The target is a putative CheW protein from Thermotogota.

Target sequence: MEEIREFEVLVFKALNQEMAIDVEMVEIVIDKTDITPVPKARKIIEGVINLRGKIIPVISLPTLLAGSDSKENQKKIVIVKIEDVEFGLIVNEVVGVLRTNSSELETNLGKINTYGKKAKGLIKKGTRLIVYLNLEEILREITGSEVA

Starting minibinder sequence: NEFEEILEFFDDDDEEFEEELKEFYKHFGDKFNVKQLIFILDDEDDDDDDDEDEEEEEEFLEFLKKNFGDEHKENYRRLFRKIRRRLRRRRRRQ

The predicted pose of the binder on its target:
């Protein structure tokens, strides 16, 4: 008997798509604020912000996922925390929290293998196709895993 | 503790570097996780161009000063360059 796991995701828009991350990783969603560039930082790093007295790096999903330098109407920063590392994801807008389950998740990405290991799969909810991101893999790629 | 993990990560017996990093951690350790510092400073380019974009470097140092106070700005500029060089060497050996 196959086990169906229910979970909640935060859905947001980036790269003209709906994307999602586990809501339990989300610390807060804030409006876009001024981002200070970091010299010689990787292109995936937009820069840093001061959030409640802490320095938070902000990541460009278009650059990370597609090598795009598009800055199309970015309005929100989703602050996440994974294994004691906090960073922000700058996104176009936040749609909201969606309750879903493993039966709605397509993990065979051979047909839609655009993002490789950076996606856990594709959530199919009615006519909506939502890219379910693998933030843990994204973090490992940008930190070299040896820091974490 | 976290600071000792960071020293072990670099695997470097340069006492001057370790003392500089310790001084920086003393001033900013309450304000961000030093793993995040490594994340921010790790670049993808391993060329030896160290004269890039002084304006961005000044902007970042002013951000630190404005938000967390001013402590030997030039010393931190030098430390960041040392960190980047060590991160590049480590990346090349992997």
């Amino acid at each position: 008997m196959e086990e169906i796991r229910e979970f909640e995701v935060l859905v947001f828009k980036a790269l003209n798509q709906e994307m999602a991350i586990d809501v339990e990783m989300v610390e807060i969603v804030i409006d876009k604020t001024d981002i200070t560039p970091v010299p010689k930082a990787r292109k995936i790093i937009e820069g840093v912000i001061n959030l409640r007295g802490k320095i938070i790096p902000v990541i460009s999903l278009p650059t990370l996922l597609a090598g795009s330098d598009s800055k199309e109407n970015q309005k929100k920063i989703v602050i996440v925390k994974i294994e004691d590392v906090e960073f922000g994801l700058i996104v176009n807008e936040v749609v909201g929290v969606l309750r879903t389950n493993s039966s709605e998740l397509e993990t065979n990405l051979g047909k839609i293998n655009t993002y490789g290991k950076k996606a856990k799969g594709l959530i199919k909810k009615g006519t909506r196709l939502i890219v379910y991101l693998n933030l843990e893999e994204i973090l490992r790629e940008i930190t070299g895993s040896e820091v974490a | 503790n976290e600071f000792e993990e960071i020293l072990e990560f670099f695997d470097d017996d340069d006492e001057e570097f370790e003392e500089e990093l310790k001084e920086f951690y003393k001033h900013f350790g309450d304000k961000f996780n030093v793993k995040q510092l490594i994340f921010i400073l790790d670049d993808e380019d391993d060329d030896d161009d160290d004269d890039e974009d002084e304006e961005e470097e000044e902007e970042f140092l002013e951000f630190l000063k404005k938000n967390f106070g001013d402590e030997h700005k030039e010393n931190y500029r030098r430390l960041f360059r040392k960190i980047r060089r060590r991160l590049r060497r480590r990346r090349r050996r992997q």

All structures and binding effects here are model predictions, and experiments might show something different.

The first mutant carries E57→Q and E59→A, and computed binding stays about level. Both sit in the binder's fourth helix. Q57 rests against target P39 as the glutamate did, while A59 gives up target P37 and only grazes T36. Neither negative charge appears essential. The starting design remains the incumbent, the best design so far and the one each mutant is built from and compared with.

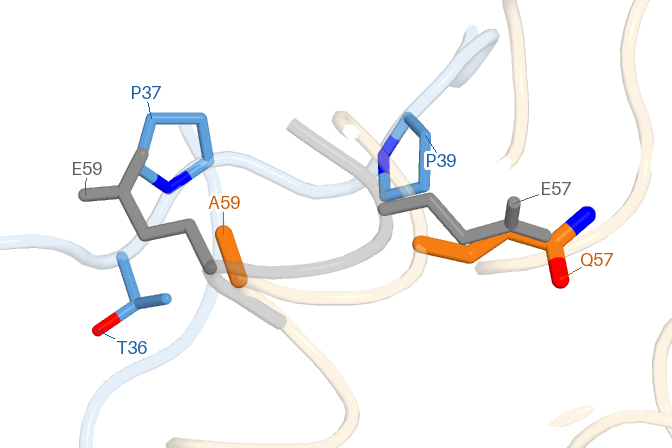
E57→Q and E59→A near target T36, P37 and P39, with old side chains gray, new ones orange and target residues blue. These views use one predicted model apiece and draw its polar contacts as dashes; the description keeps to bonds found in a majority of the models.

Combining I38→L, D43→G and E59→S leaves predicted binding essentially unchanged. In the binder's third helix, L38 and the neighboring K35 lose contact with target V147. G43, in the following loop, only brushes target K40 and R42, and S59 scarcely reaches T36. The lost contacts seem peripheral, and the incumbent stays.

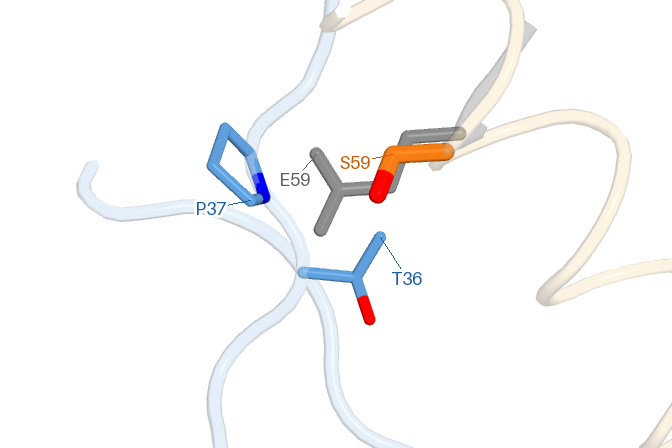
E59→S beside target T36 and P37.

With N33→L and K35→M, the predicted effect is strongly negative. Binder N33, in the loop before the third helix, hydrogen-bonds to the backbone of target D84, and K35 lies against target V147. Leucine's side chain cannot make that bond, which may matter. However, the model cannot place this mutant reliably, so the cause stays uncertain.

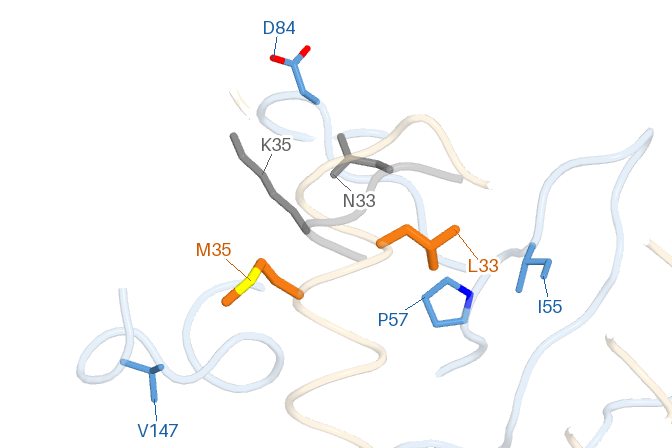
N33→L and K35→M with target I55, P57, D84 and V147.

A mutant bearing F32→L, Q36→Y and F63→Y is much less likely to bind, by the model. In the incumbent, F32 touches target I55, Q36 hydrogen-bonds to the backbone of target E86, and F63, in the fourth helix, covers target T36, V48, I49, N50 and I55. Tyrosine could be too bulky at 36 or too polar at 63, but there is no dependable complex in which to check.

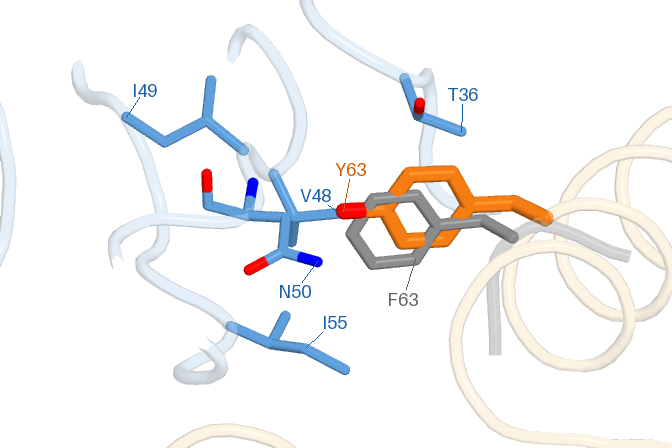
F63→Y among target T36, V48, I49, N50 and I55.

Computed binding goes down sharply for E44→M, F63→L and N67→S. Binder E44 normally leans on target R42, and N67 hydrogen-bonds to target N50. Shrinking both 63 and 67 plausibly leaves the patch around target N50 poorly covered, although the mutant's position on the target is unresolved and no single substitution can be blamed.

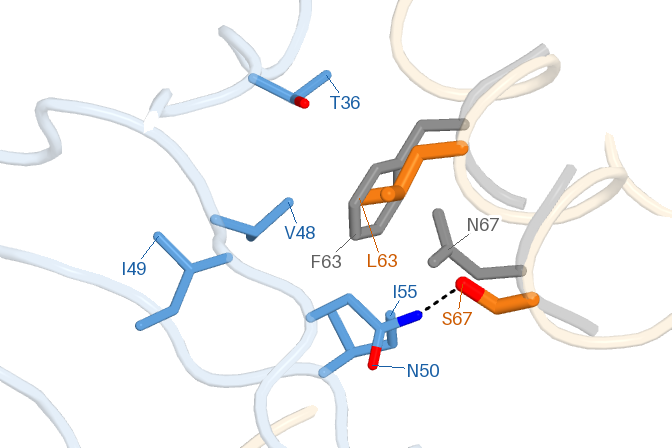
F63→L and N67→S facing target T36, V48, I49, N50 and I55.

The pair F39→N and D42→E has a roughly neutral predicted effect. Binder F39, in the third helix, occupies a hydrophobic patch formed by target P57, I59 and I142. Asparagine leaves it and hydrogen-bonds to the backbone of target T143. E42 still touches target R42, but loses the salt bridge and sits near the like charge of target E146. Binder Q36 and I40 pick up target P57 and I45, respectively, which may offset the losses. The N33 hydrogen bond also disappears, so its loss alone is unlikely to explain the drop with N33→L and K35→M.

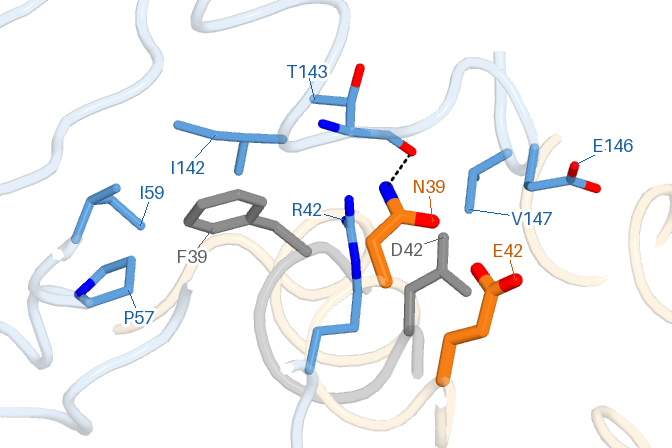
F39→N and D42→E with target R42, P57, I59, I142, T143, E146 and V147.

Q36→R, F39→Y and D51→W together give a design predicted to bind more weakly. Binder D51 is a loop residue with no lasting hold on the target. The other substitutions enlarge side chains that meet target E86 and the patch around P57. Crowding is possible, though the modelled arrangement is too uncertain to show it.

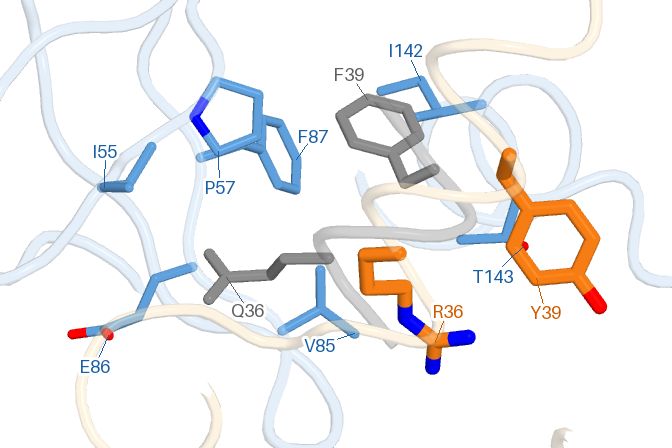
Q36→R and F39→Y near target I55, P57, V85, E86, F87, I142 and T143.

For K35→E, I40→A and R84→Q, the predicted effect is negative. Binder I40, in the third helix, fits against target V38, V48 and P57, and alanine would probably leave a gap. The mutant also reverses the charge beside target V147 and replaces the fifth-helix arginine that hydrogen-bonds to the backbone of target P39. No reliable structure separates these explanations.

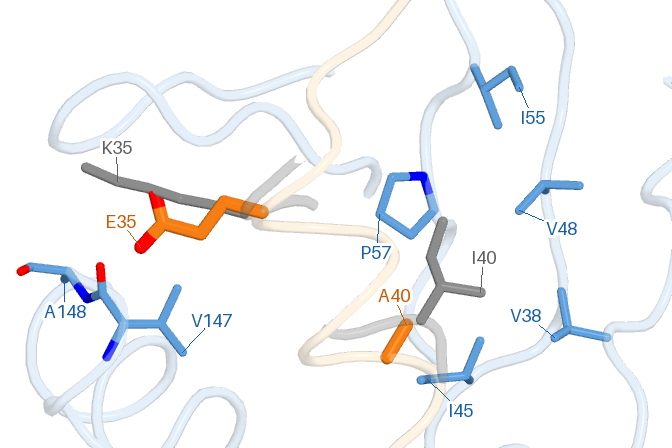
I40→A and K35→E laid onto the earlier design's pose, with target V38, I45, V48, I55, P57, V147 and A148.

Introducing E44→W, E56→F and R84→L makes computed binding go down. The original side chains meet target R42 and P39, in a loop rich in positive charge. Hydrophobic replacements cannot form salt bridges or replace the arginine's hydrogen bond, so they may suit this surface poorly. Their actual contacts remain undetermined.

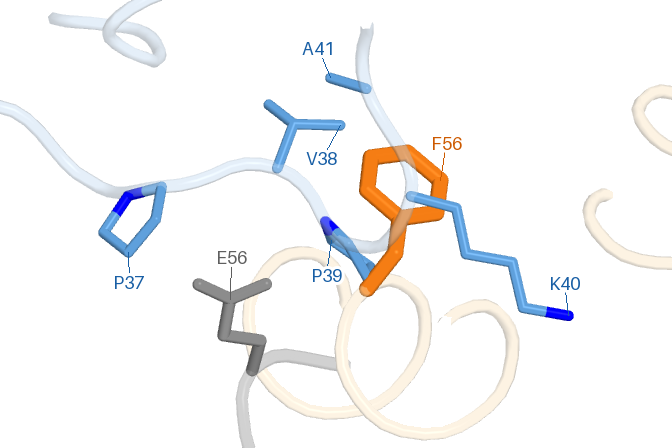
E56→F laid onto the earlier design's pose, beside target P37, V38, P39, K40 and A41.

The mutant with I40→Y and E57→Q is less likely to bind, by the model. Since E57→Q was tolerated earlier alongside E59→A, suspicion falls on the tyrosine. Its large ring and hydroxyl may not fit between target V38, V48 and P57, though the model settles on no clear binding mode.

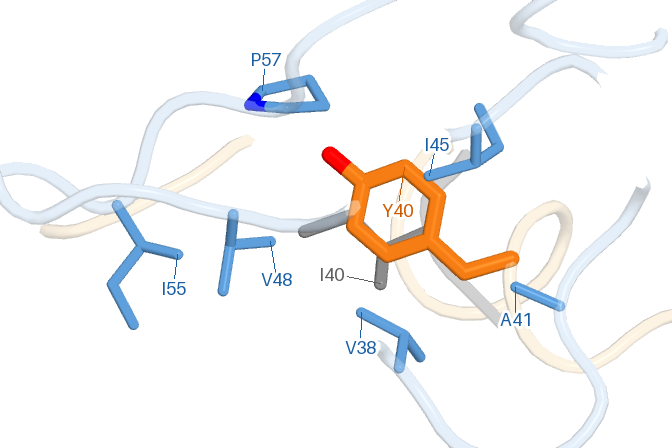
I40→Y with target V38, A41, I45, V48, I55 and P57.

I40→L with E44→D makes little difference to predicted binding. L40 keeps target V48 and P57 while losing V38, and D44 still touches target R42. Set beside alanine and tyrosine, leucine suggests that binder position 40 suits a medium-sized aliphatic side chain. The starting design is still the incumbent.

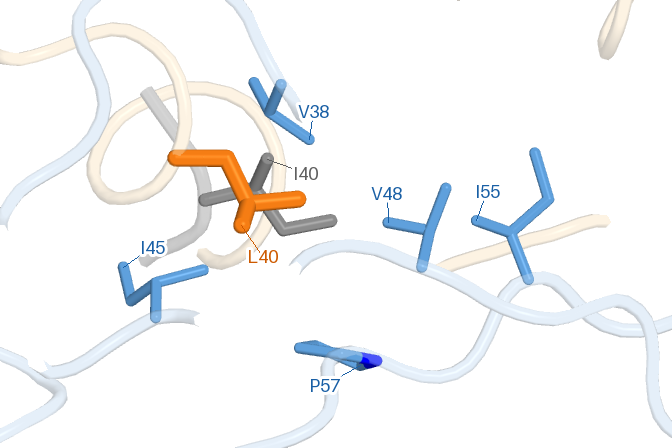
I40→L against target V38, I45, V48, I55 and P57.

With F32→M and F39→L, the design is predicted to bind much more tightly. M32 keeps the contact with target I55, while L39 retains target P57 and I142 and trades I59 for I45. Binder K31 now also lies against target I55, and Q36 gains a hydrogen bond to that residue's backbone. Replacing rigid rings with aliphatic side chains may let this segment settle closer, though the credit belongs to the pair. This mutant becomes the incumbent.

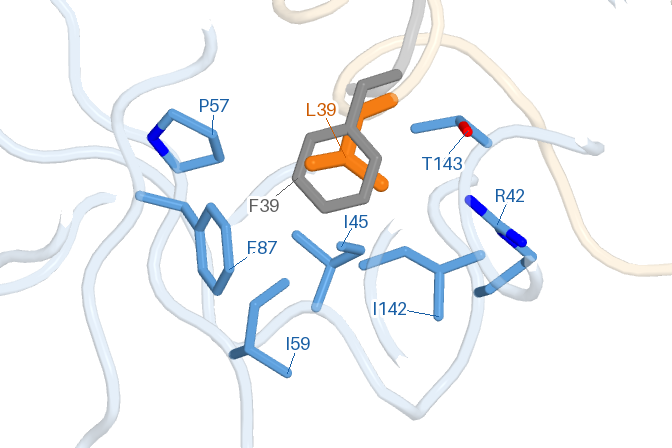
F39→L with target R42, I45, P57, I59, F87, I142 and T143.

Next come M32→F and R84→Q, and computed binding goes down. F32 still touches target I55, but binder K31 loses its packing there and N33 loses its bond to target D84. Q84 contacts target K40, which the arginine only skimmed. New backbone bonds from binder I38 and L39 to target R42 apparently do not compensate. The result fits a preference for methionine at 32, but does not isolate it.

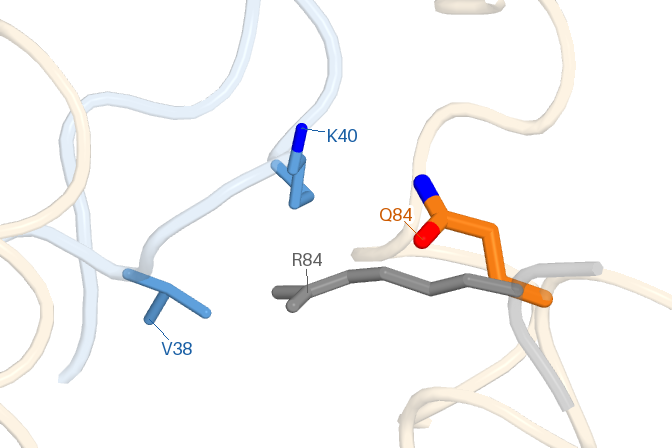
R84→Q beside target V38 and K40.

The predicted effect of E44→K and R90→Q is negligible. K44 leaves target R42 and hardly meets K40, while Q90, in the fifth helix and previously without a stable contact, just reaches target E146. Tolerating a charge reversal suggests that binder position 44 contributes little. Neither substitution is kept.

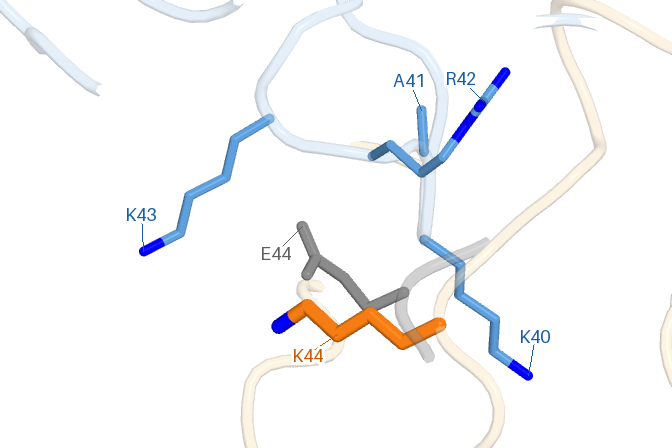
E44→K near target K40, A41, R42 and K43.

D42→Y, E44→Q and R84→D yield a mutant predicted to bind far more weakly. Y42 hydrogen-bonds to target E146 but gives up the salt bridge with target R42. Q44 loses its contact, and D84 barely reaches target K40. The salt bridge was dispensable earlier, so the wider loosening may matter more: binder K31 loses its packing on target I55, and Q36 loses both its bond to I55 and its packing against E86.

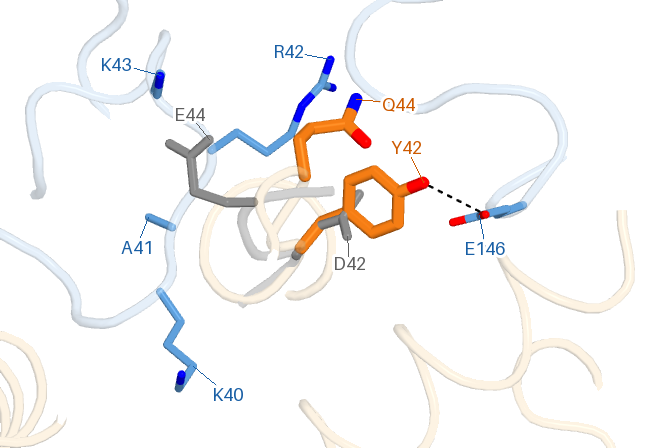
D42→Y and E44→Q with target K40, A41, R42, K43 and E146.

Under Q36→N, L39→V and F63→H, the predicted effect is negative. The shorter N36 keeps the bond to target E86 but not the one to I55. V39 loses target I45, though it gains T143 and a backbone bond to R42. H63 hydrogen-bonds to target T36 and abandons V48, I49, N50 and I55. That polar contact is probably a poor exchange for phenylalanine's broad coverage, but the other substitutions may contribute.

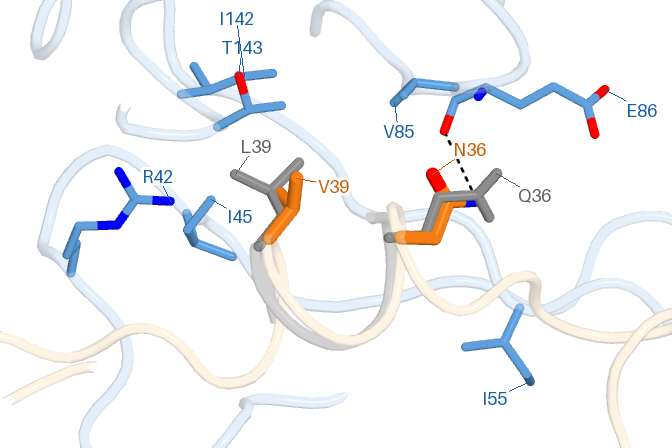
L39→V and Q36→N with target R42, I45, I55, V85, E86, I142 and T143.

For D43→P, E56→D and F60→M, computed binding goes up. In the fourth helix, D56 forms a salt bridge with target K40 that the longer glutamate did not, and M60 lies on target P39 where phenylalanine met V48. P43 leaves target K40 and only brushes R42, and it may stiffen its loop. Binder M32 gains target P57 and K35 gains target D84, while Q36 loses its bond to I55. The salt bridge is a plausible contributor, but the substitutions are not tested separately. All three are kept.

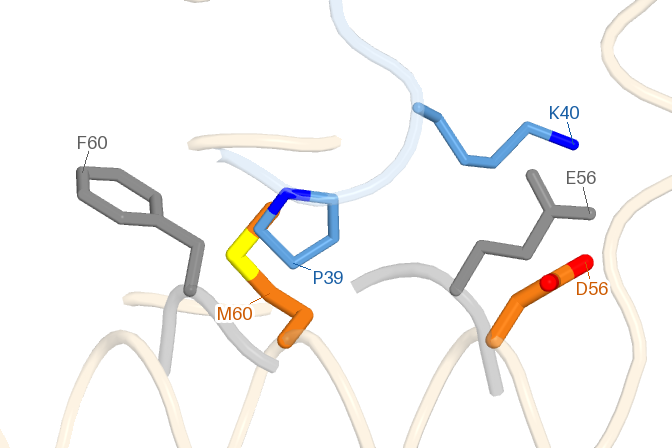
F60→M and E56→D beside target P39 and K40, with the old binder laid onto the new pose.

This mutant is the best overall, carrying F32→M, F39→L, D43→P, E56→D and F60→M. It has a confidently modelled interface and is predicted to bind much more tightly than the starting design.

Final sequence: NEFEEILEFFDDDDEEFEEELKEFYKHFGDKMNVKQLILILDPEDDDDDDDEDEEDEEEMLEFLKKNFGDEHKENYRRLFRKIRRRLRRRRRRQ

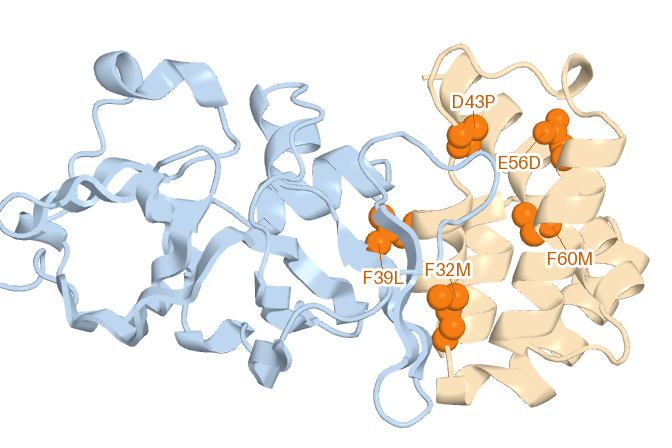
The whole final complex, with the target pale blue, the binder pale orange and side chains that differ from the start as orange spheres.

The predictions favor a binder that covers the target's hydrophobic surface with moderately sized aliphatic side chains: methionine at 32 against target I55 and P57, leucine at 39 against I45, P57, I59 and I142, and isoleucine or leucine at 40 against V48 and P57. Phenylalanine appears best retained at 63, spanning target T36 to P39 and V48, with methionine at 60 beside P39.

Around that core, the favored design uses polar partners. Binder K31, N33, Q36 and R84 hydrogen-bond to the backbone of target I55, D84, E86 and P39, respectively, and the binder's K31 does so through its own backbone. Binder D56 pairs with target K40, and binder K35 with target D84. Positions 44, 57 and 59 look more forgiving.

The predictions argue against very small or aromatic side chains at 40, bulky ones at 36, and replacing F63 or R84. Each of these warnings comes from combined substitutions, so it is firmer for the combination than for any single position.